# Side-chain edits in a minibinder against ribosomal protein uL29

The starting design was a 94-residue minibinder, modelled with its second and third helices lying against a mostly helical site on the bacterial large ribosomal subunit protein uL29.

Target sequence: MNIVEIRALSDEDLLNSLEDQKEAVFNLRFQAATSQLEDMNAIRRTRRDIARIKLVVRERELAAQQGNQPSAPREKSKKGGKK

Starting design: SEAEKQEETIRGARRLIRFMRRLHGKVSGKARRIVKLFIEIVEETMDDSRKSFARWLKTLRRLLEIFIKRSSENRPLLEELLRRIDEAIAIAEA

Structure prediction before any mutation:
Amino acid sequence: MNIVEIRALSDEDLLNSLEDQKEAVFNLRFQAATSQLEDMNAIRRTRRDIARIKLVVRERELAAQQGNQPSAPREKSKKGGKK
Amino acid sequence: SEAEKQEETIRGARRLIRFMRRLHGKVSGKARRIVKLFIEIVEETMDDSRKSFARWLKTLRRLLEIFIKRSSENRPLLEELLRRIDEAIAIAEA
Repeated sequence: MNIVEIRALSDEDLLNSLEDQKEAVFNLRFQAATSQLEDMNAIRRTRRDIARIKLVVRERELAAQQGNQPSAPREKSKKGGKK
Repeated sequence: SEAEKQEETIRGARRLIRFMRRLHGKVSGKARRIVKLFIEIVEETMDDSRKSFARWLKTLRRLLEIFIKRSSENRPLLEELLRRIDEAIAIAEA
């Protein structure tokens, strides 16, 4: 999953995608633990996707922390109208 | 209240980790590697949302149950691990 696709996700879909990718890497690690994994590079690729998703999650958390934004797009008040 | 539920979930996760660390010292082979992986996953996910953590615990439980059915090694210990995972799930979903 590329960064453009990741940035297009809603907050909920982004978090669900993060959980999906973590689950994927877990399944790969479980296959490795039981000697069933064929492609060790799959773990590395999946971890890279997780890191990209985590970066976008952190960016949104910082924006929400500074603006106290709801997860929905802002449409009514500008950035605080007052300061 | 949500913060309190999160704290309870984290405490439950810590208890599960303590049990799994003891179990890791008692088992060998594939069971030992699986237990180590479970410790790592719980440590990596216990600070996530309660929904995310519960989803992880259910995945661990499902895969552990399959492993137990296919292997008789360490069955009483691994069945106790199942019970401990179920307890942690109940706390996370409370």

Binder residues Ile34, Leu37, Phe38 and Ile41 in helix 2, with Trp56, Thr59, Leu60 and Leu63 in helix 3, gathered around the target's Phe26 and Phe30. At one end of this patch, binder Lys30 and Arg33 met target Thr34 and Ala33. At the other, binder Ser52 and Arg55 faced the target's acidic Glu19, Asp20 and Glu23.

All structures and outcomes here were computed, so each ranking reflects a prediction about the interface and no laboratory measurement. Each trial made one edit to the incumbent, the best design up to that point, and was compared with it.

## Trial 1: arginine 55 to isoleucine

Binder Arg55, in helix 3, formed salt bridges with target Asp20 and Glu23. Replacing it with isoleucine was predicted to be neutral, and the starting design remained the incumbent. Ile55 made no lasting contact with the target, which suggested that the bridges contributed little overall.

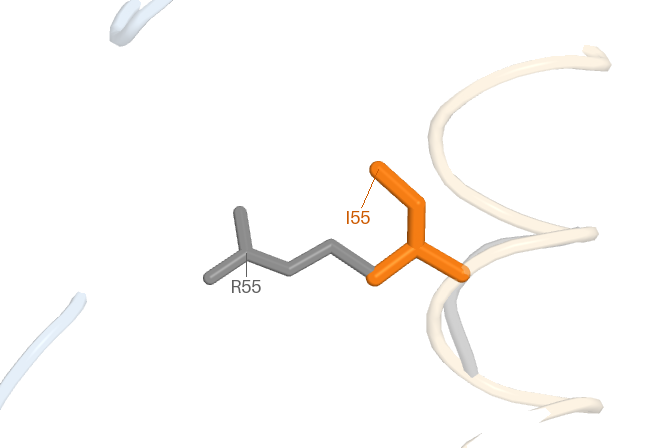
Arginine 55 to isoleucine, with the old binder overlaid on the new pose; close-ups show the old side chain in gray, the new in orange and target residues in blue, though none was near enough to draw here. The close-ups each come from a single predicted structure, whose polar contacts are dashed; some don't hold up in repeat predictions, and the text doesn't count them.

## Trial 2: isoleucine 34 to tryptophan

In helix 2, binder Ile34 rested against target Phe30 and Thr34. The tryptophan variant ranked lower and was dropped. Its pose could not be modelled reliably, so crowding by the much larger indole ring was only a possible explanation.

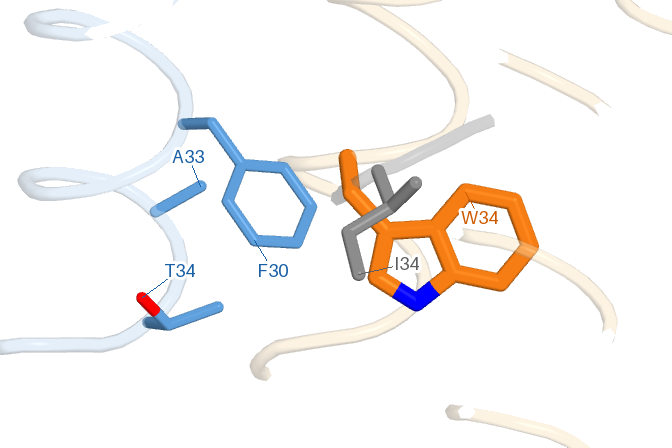
Isoleucine 34 to tryptophan, beside target Phe30, Ala33 and Thr34.

## Trial 3: arginine 55 to valine

Valine replaced binder Arg55, the partner of target Asp20 and Glu23. The variant ranked about level with the incumbent and was not kept. Like isoleucine, valine found no stable target contact. Exposed salt bridges compete with water, which may explain why these were dispensable.

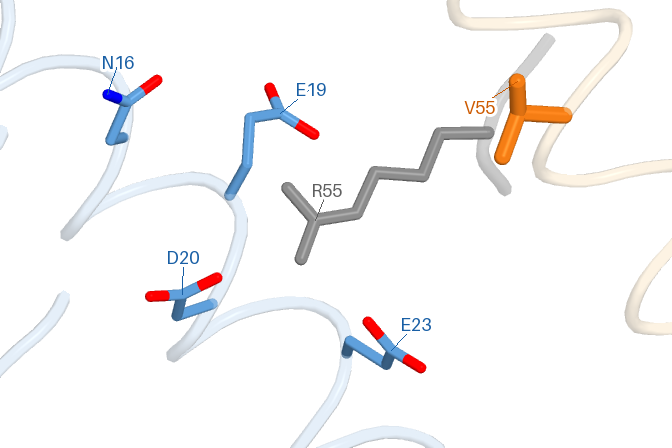
Arginine 55 to valine, with target Asn16, Glu19, Asp20 and Glu23.

## Trial 4: leucine 37 to tyrosine

Binder Leu37, in helix 2, sat among target Phe26, Arg29 and Phe30. Tyrosine here was predicted to be strongly deleterious and was rejected. No dependable pose emerged, but the leucine's central location suggested little room for a longer, rigid side chain with a polar tip.

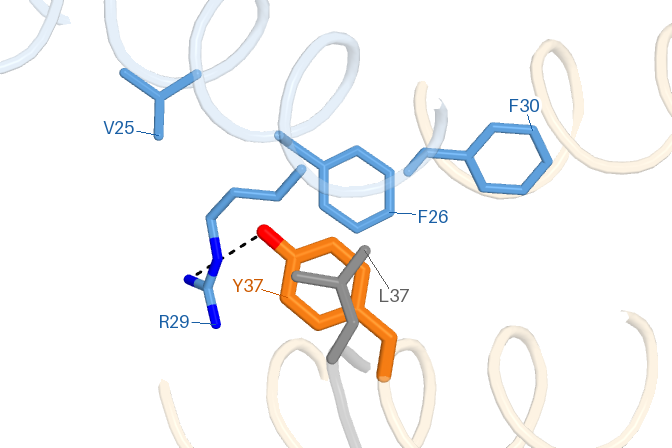
Leucine 37 to tyrosine, among target Val25, Phe26, Arg29 and Phe30.

## Trial 5: lysine 30 to alanine

Binder Lys30, in helix 2, lay against target Thr34. Shortening it to alanine left the ranking essentially unchanged, and the incumbent stood. Ala30 only grazed target Ala33, while binder Arg70 gained a hydrogen bond to target Gln36. Either the lysine mattered little or the new bond offset its loss.

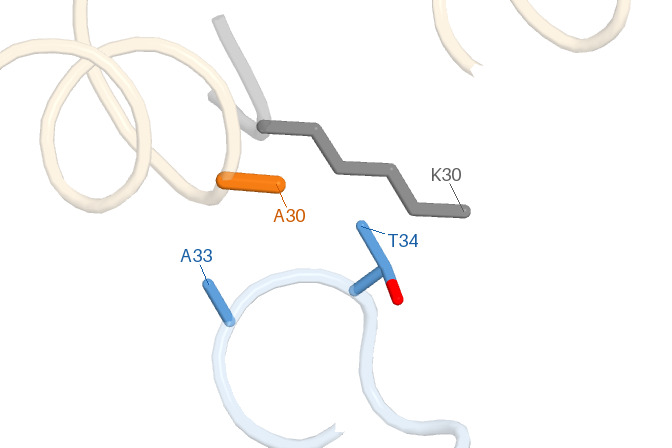
Lysine 30 to alanine, near target Ala33 and Thr34.

## Trial 6: leucine 60 to phenylalanine

Binder Leu60 touched target Phe26 from helix 3. The edit to phenylalanine was predicted to be neutral and was not carried forward. Phe60 met the same target ring, so an aromatic side chain apparently offered nothing beyond what leucine supplied.

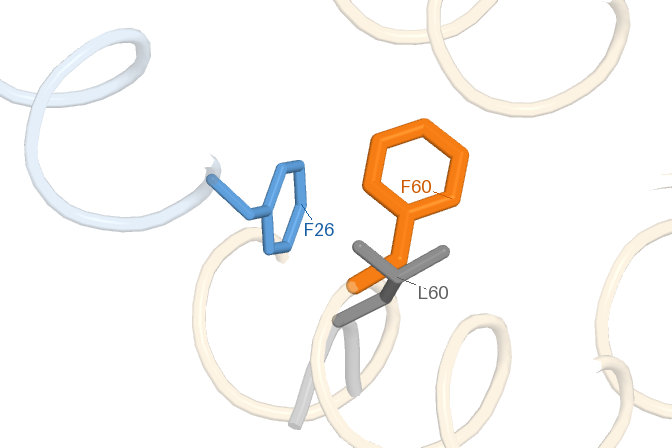
Leucine 60 to phenylalanine, next to target Phe26.

## Trial 7: tryptophan 56 to aspartate

Binder Trp56, in helix 3, lay across target Lys22, Glu23 and Phe26. With aspartate in its place, the design ranked far higher and became the incumbent.

Asp56 formed a salt bridge with target Lys22 and still touched Phe26, although it sat near the like charge of Glu19. Elsewhere, binder Ser52 gained a hydrogen bond to target Lys22, binder Lys30 gained one to the backbone of target Thr34, and binder Arg55 settled against target Glu19. Binder Leu37 and Leu60 lost contact with target Phe26. Pairing the target's lysine with a compact acid probably drove the gain, and removing the bulky ring may also have let the helices seat differently.

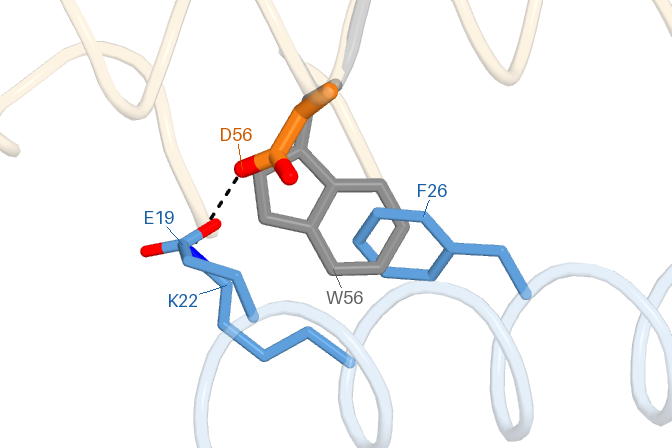
Tryptophan 56 to aspartate, with the old binder overlaid on the new pose and target Glu19, Lys22 and Phe26 drawn.

## Trial 8: aspartate 56 to leucine

Leucine replaced binder Asp56, which paired with target Lys22, touched Phe26 and lay near Glu19. The variant ranked lower, so aspartate stayed. Leu56 retained only the Phe26 contact, and binder Ser52 lost its hydrogen bond to target Lys22. A new salt bridge from binder Arg55 to target Glu23 apparently could not make up for the lysine's lost partners.

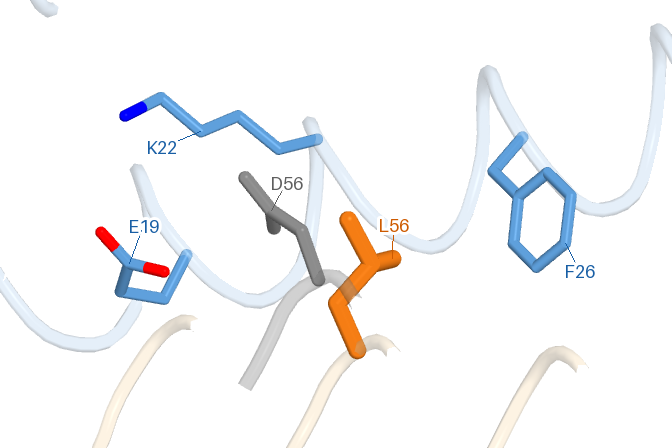
Aspartate 56 to leucine, facing target Glu19, Lys22 and Phe26.

## Trial 9: leucine 63 to valine

In the incumbent, binder Leu63 of helix 3 nestled against target Asn27 and Phe30. Valine was predicted to be strongly deleterious and was discarded. The resulting pose was too uncertain to interpret. Valine's shorter reach, branching near the backbone and weaker preference for helices were all possible causes.

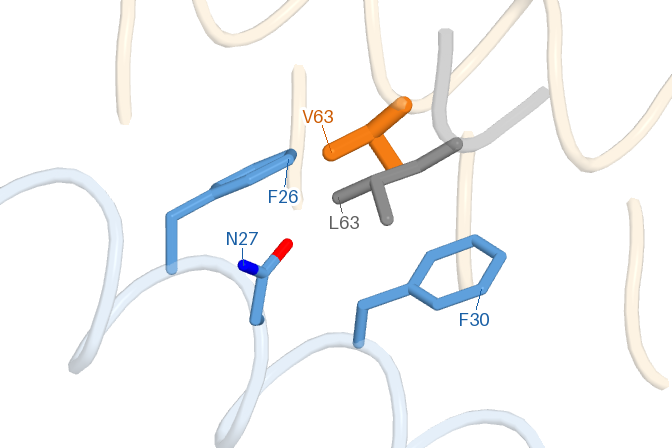
Leucine 63 to valine, with target Phe26, Asn27 and Phe30.

## Trial 10: arginine 62 to serine

Binder Arg62, in helix 3, formed a salt bridge with target Glu23 in the incumbent. The serine variant ranked about the same and was not adopted. Ser62 had no persistent target contact, implying that this bridge, like those at binder position 55, was expendable.

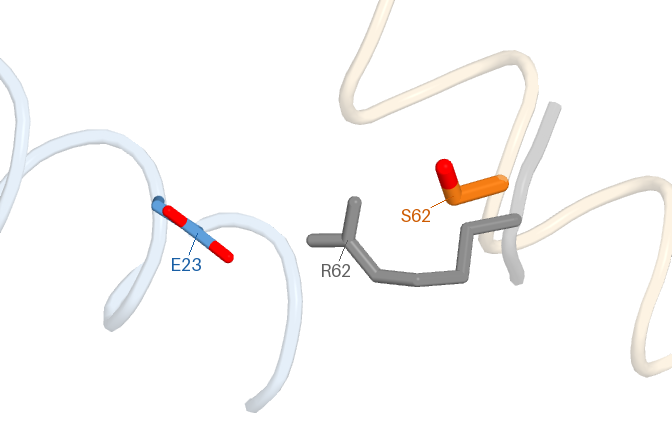
Arginine 62 to serine, opposite target Glu23.

## Trial 11: aspartate 56 to valine

Binder Asp56, bridged to target Lys22 and close to Glu19 and Phe26, was changed to valine. The edit was predicted to be deleterious, and the incumbent held. Val56 touched target Phe26 but offered Lys22 no charge partner. Together with the leucine result, this suggested that aspartate's advantage went beyond being smaller than tryptophan.

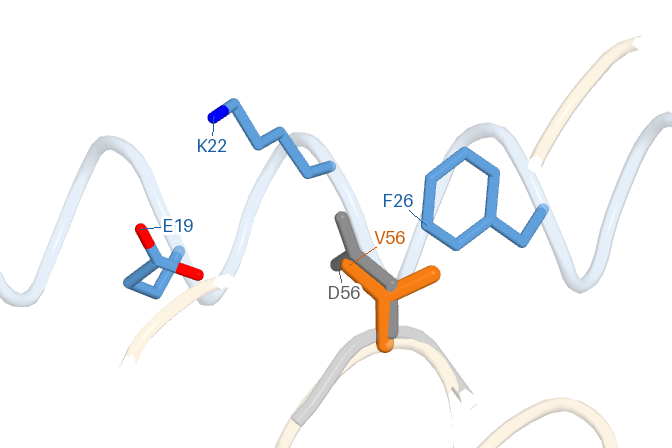
Aspartate 56 to valine, beside target Glu19, Lys22 and Phe26.

## Trial 12: leucine 63 to tyrosine

Tyrosine replaced binder Leu63 at its contact with target Asn27 and Phe30. The design ranked far lower and was set aside. Tyr63 lay against target Phe26 and Phe30 and hydrogen-bonded to Asn27. Meanwhile, target Glu19 gained a salt bridge with binder Arg55 and lost its hydrogen bond with binder Ser52. These contacts did not explain so large a drop, though the ring may have fitted poorly.

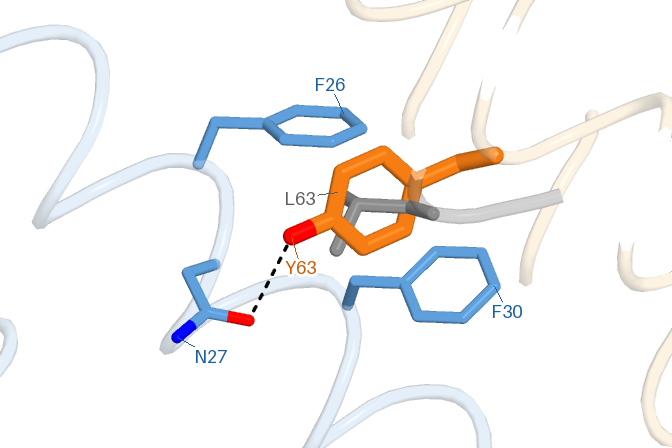
Leucine 63 to tyrosine, near target Phe26, Asn27 and Phe30.

## Trial 13: serine 52 to tyrosine

Binder Ser52, in helix 3, hydrogen-bonded to target Glu19 and Lys22. Tyrosine ranked lower, and serine was retained. Tyr52 leaned on Glu19 without making either bond. Farther away, binder Lys30 lost its bond to the backbone of target Thr34, and binder Leu63 parted from target Asn27. The larger side chain probably both disrupted local bonding and shifted the binder.

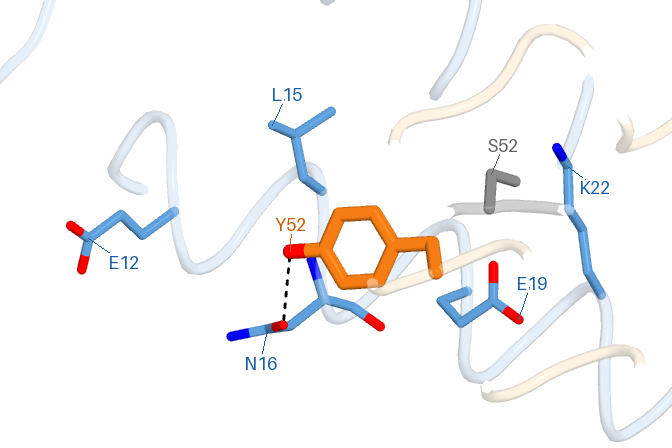
Serine 52 to tyrosine, with target Glu12, Leu15, Asn16, Glu19 and Lys22.

## Trial 14: threonine 45 to asparagine

Binder Thr45, in helix 2, only brushed target Phe26. The edit to asparagine was predicted to be beneficial, and it joined Asp56 in a new incumbent. Asn45 hydrogen-bonded to target Lys22. An amide oxygen is a good acceptor for a lysine's ammonium group, so the gain likely came from trading a marginal contact for a well-matched polar one.

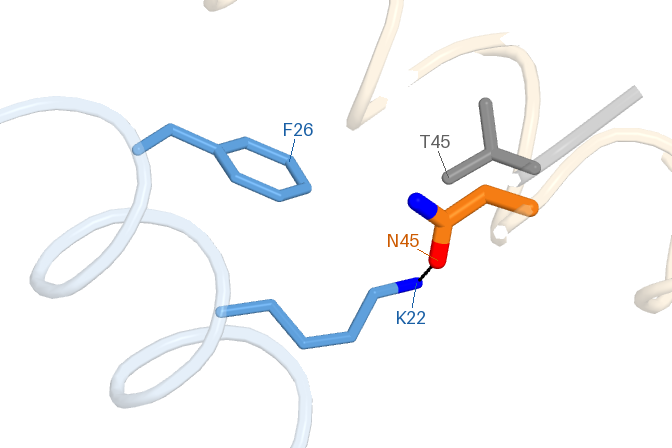
Threonine 45 to asparagine, alongside target Lys22 and Phe26.

## Trial 15: arginine 62 to tyrosine

Binder Arg62, still paired with target Glu23, was exchanged for tyrosine. The predicted effect was neutral, leaving the incumbent in place. Tyr62 did not consistently engage the target, and binder Leu63 lost a contact it had by then regained with target Phe26. As with serine, the position appeared to contribute little.

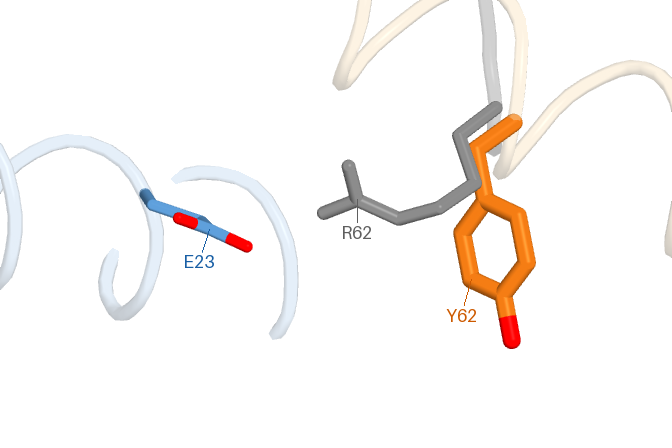
Arginine 62 to tyrosine, near target Glu23.

## Trial 16: arginine 55 to glutamate

In the incumbent, binder Arg55 rested on target Glu19 and formed a salt bridge with Asp20. The glutamate variant ranked lower and was not kept. Glu55 held no stable target contact. Because uncharged replacements had been neutral, albeit in the starting design, repulsion from the target's acidic patch was a likelier cause than loss of the bridge alone.

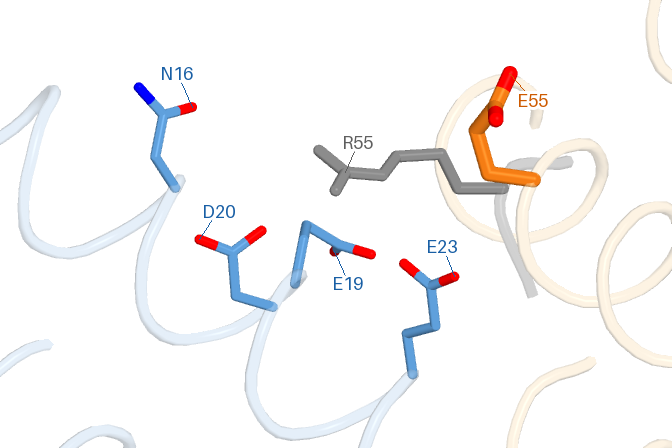
Arginine 55 to glutamate, facing target Asn16, Glu19, Asp20 and Glu23.

## Trial 17: leucine 63 to arginine

Binder Leu63 now contacted target Phe26, Asn27 and Phe30. Arginine was predicted to be strongly deleterious, and leucine stayed. Arg63 touched both rings and hydrogen-bonded to Asn27. Binder Phe38 also reached both rings, while target Phe26 gained contact with binder Leu60 and lost it with binder Asp56. The cost of placing a long, charged side chain in a largely nonpolar site may have outweighed the added contacts.

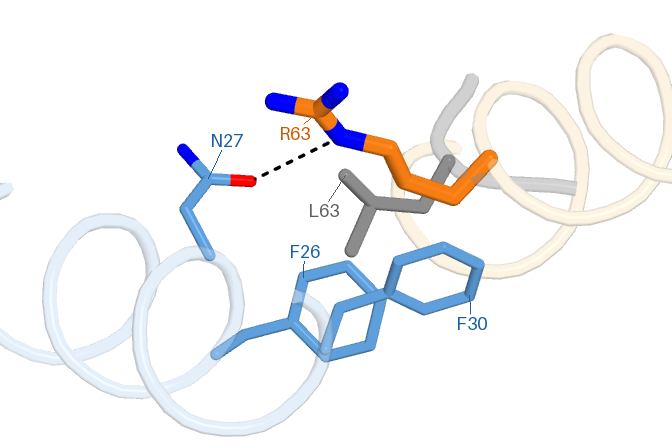
Leucine 63 to arginine, among target Phe26, Asn27 and Phe30.

## Trial 18: leucine 63 to serine

Serine replaced binder Leu63 beside target Phe26, Asn27 and Phe30. The variant ranked lower, and the incumbent was unchanged. Ser63 touched both rings but not Asn27. Binder Phe38 gained contact with both rings, and target Phe26 met binder Leu37 while separating from binder Asp56. Reduced nonpolar surface was a plausible cause, although the contacts did not explain why serine cost less than valine had in the previous incumbent.

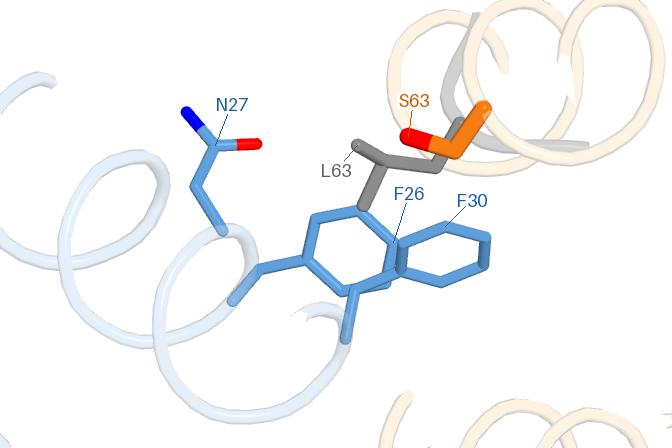
Leucine 63 to serine, beside target Phe26, Asn27 and Phe30.

## The final design: tryptophan 56 to aspartate and threonine 45 to asparagine

The best design was the incumbent from trial 14, which carried both retained edits. It ranked far higher than the starting design, and its interface was predicted with confidence.

Final design: SEAEKQEETIRGARRLIRFMRRLHGKVSGKARRIVKLFIEIVEENMDDSRKSFARDLKTLRRLLEIFIKRSSENRPLLEELLRRIDEAIAIAEA

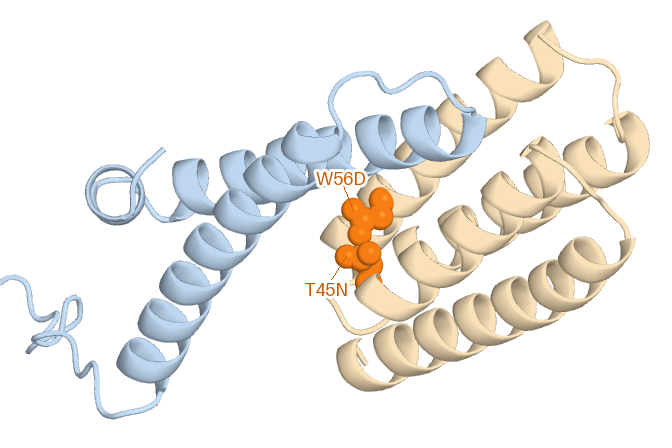
The whole final complex, with the target in pale blue, the binder in pale orange and the edited side chains, Asn45 and Asp56, as orange spheres.

## What the predictions favored

The predictions favored compact acidic or polar side chains around target Lys22, which both retained edits engaged. In the final model, binder Asp48 and Asp56 formed salt bridges with it, and binder Asn45 and Ser52 supplied hydrogen bonds. Nonpolar residues at binder position 56 and a bulky tyrosine at 52 were disfavored.

Around target Phe26 and Phe30, the predictions favored keeping the binder's medium-sized aliphatic residues Ile34, Leu37 and Leu63. Large aromatics ranked lower at all three positions, though the poses at 34 and 37 were uncertain. Leucine at 63 also outranked valine, serine and arginine, suggesting a need for both the shape and the nonpolar character of that side chain.

Binder positions 30, 55, 60 and 62 each tolerated at least one replacement without gain, although an acid at 55, facing target Glu19 and Asp20, was disfavored. Overall, the predictions favored a binder that surrounded target Lys22 with oxygen-bearing partners, met the target's phenylalanines with well-fitted aliphatic side chains, and avoided extra bulk at positions 34, 37, 52 and 63.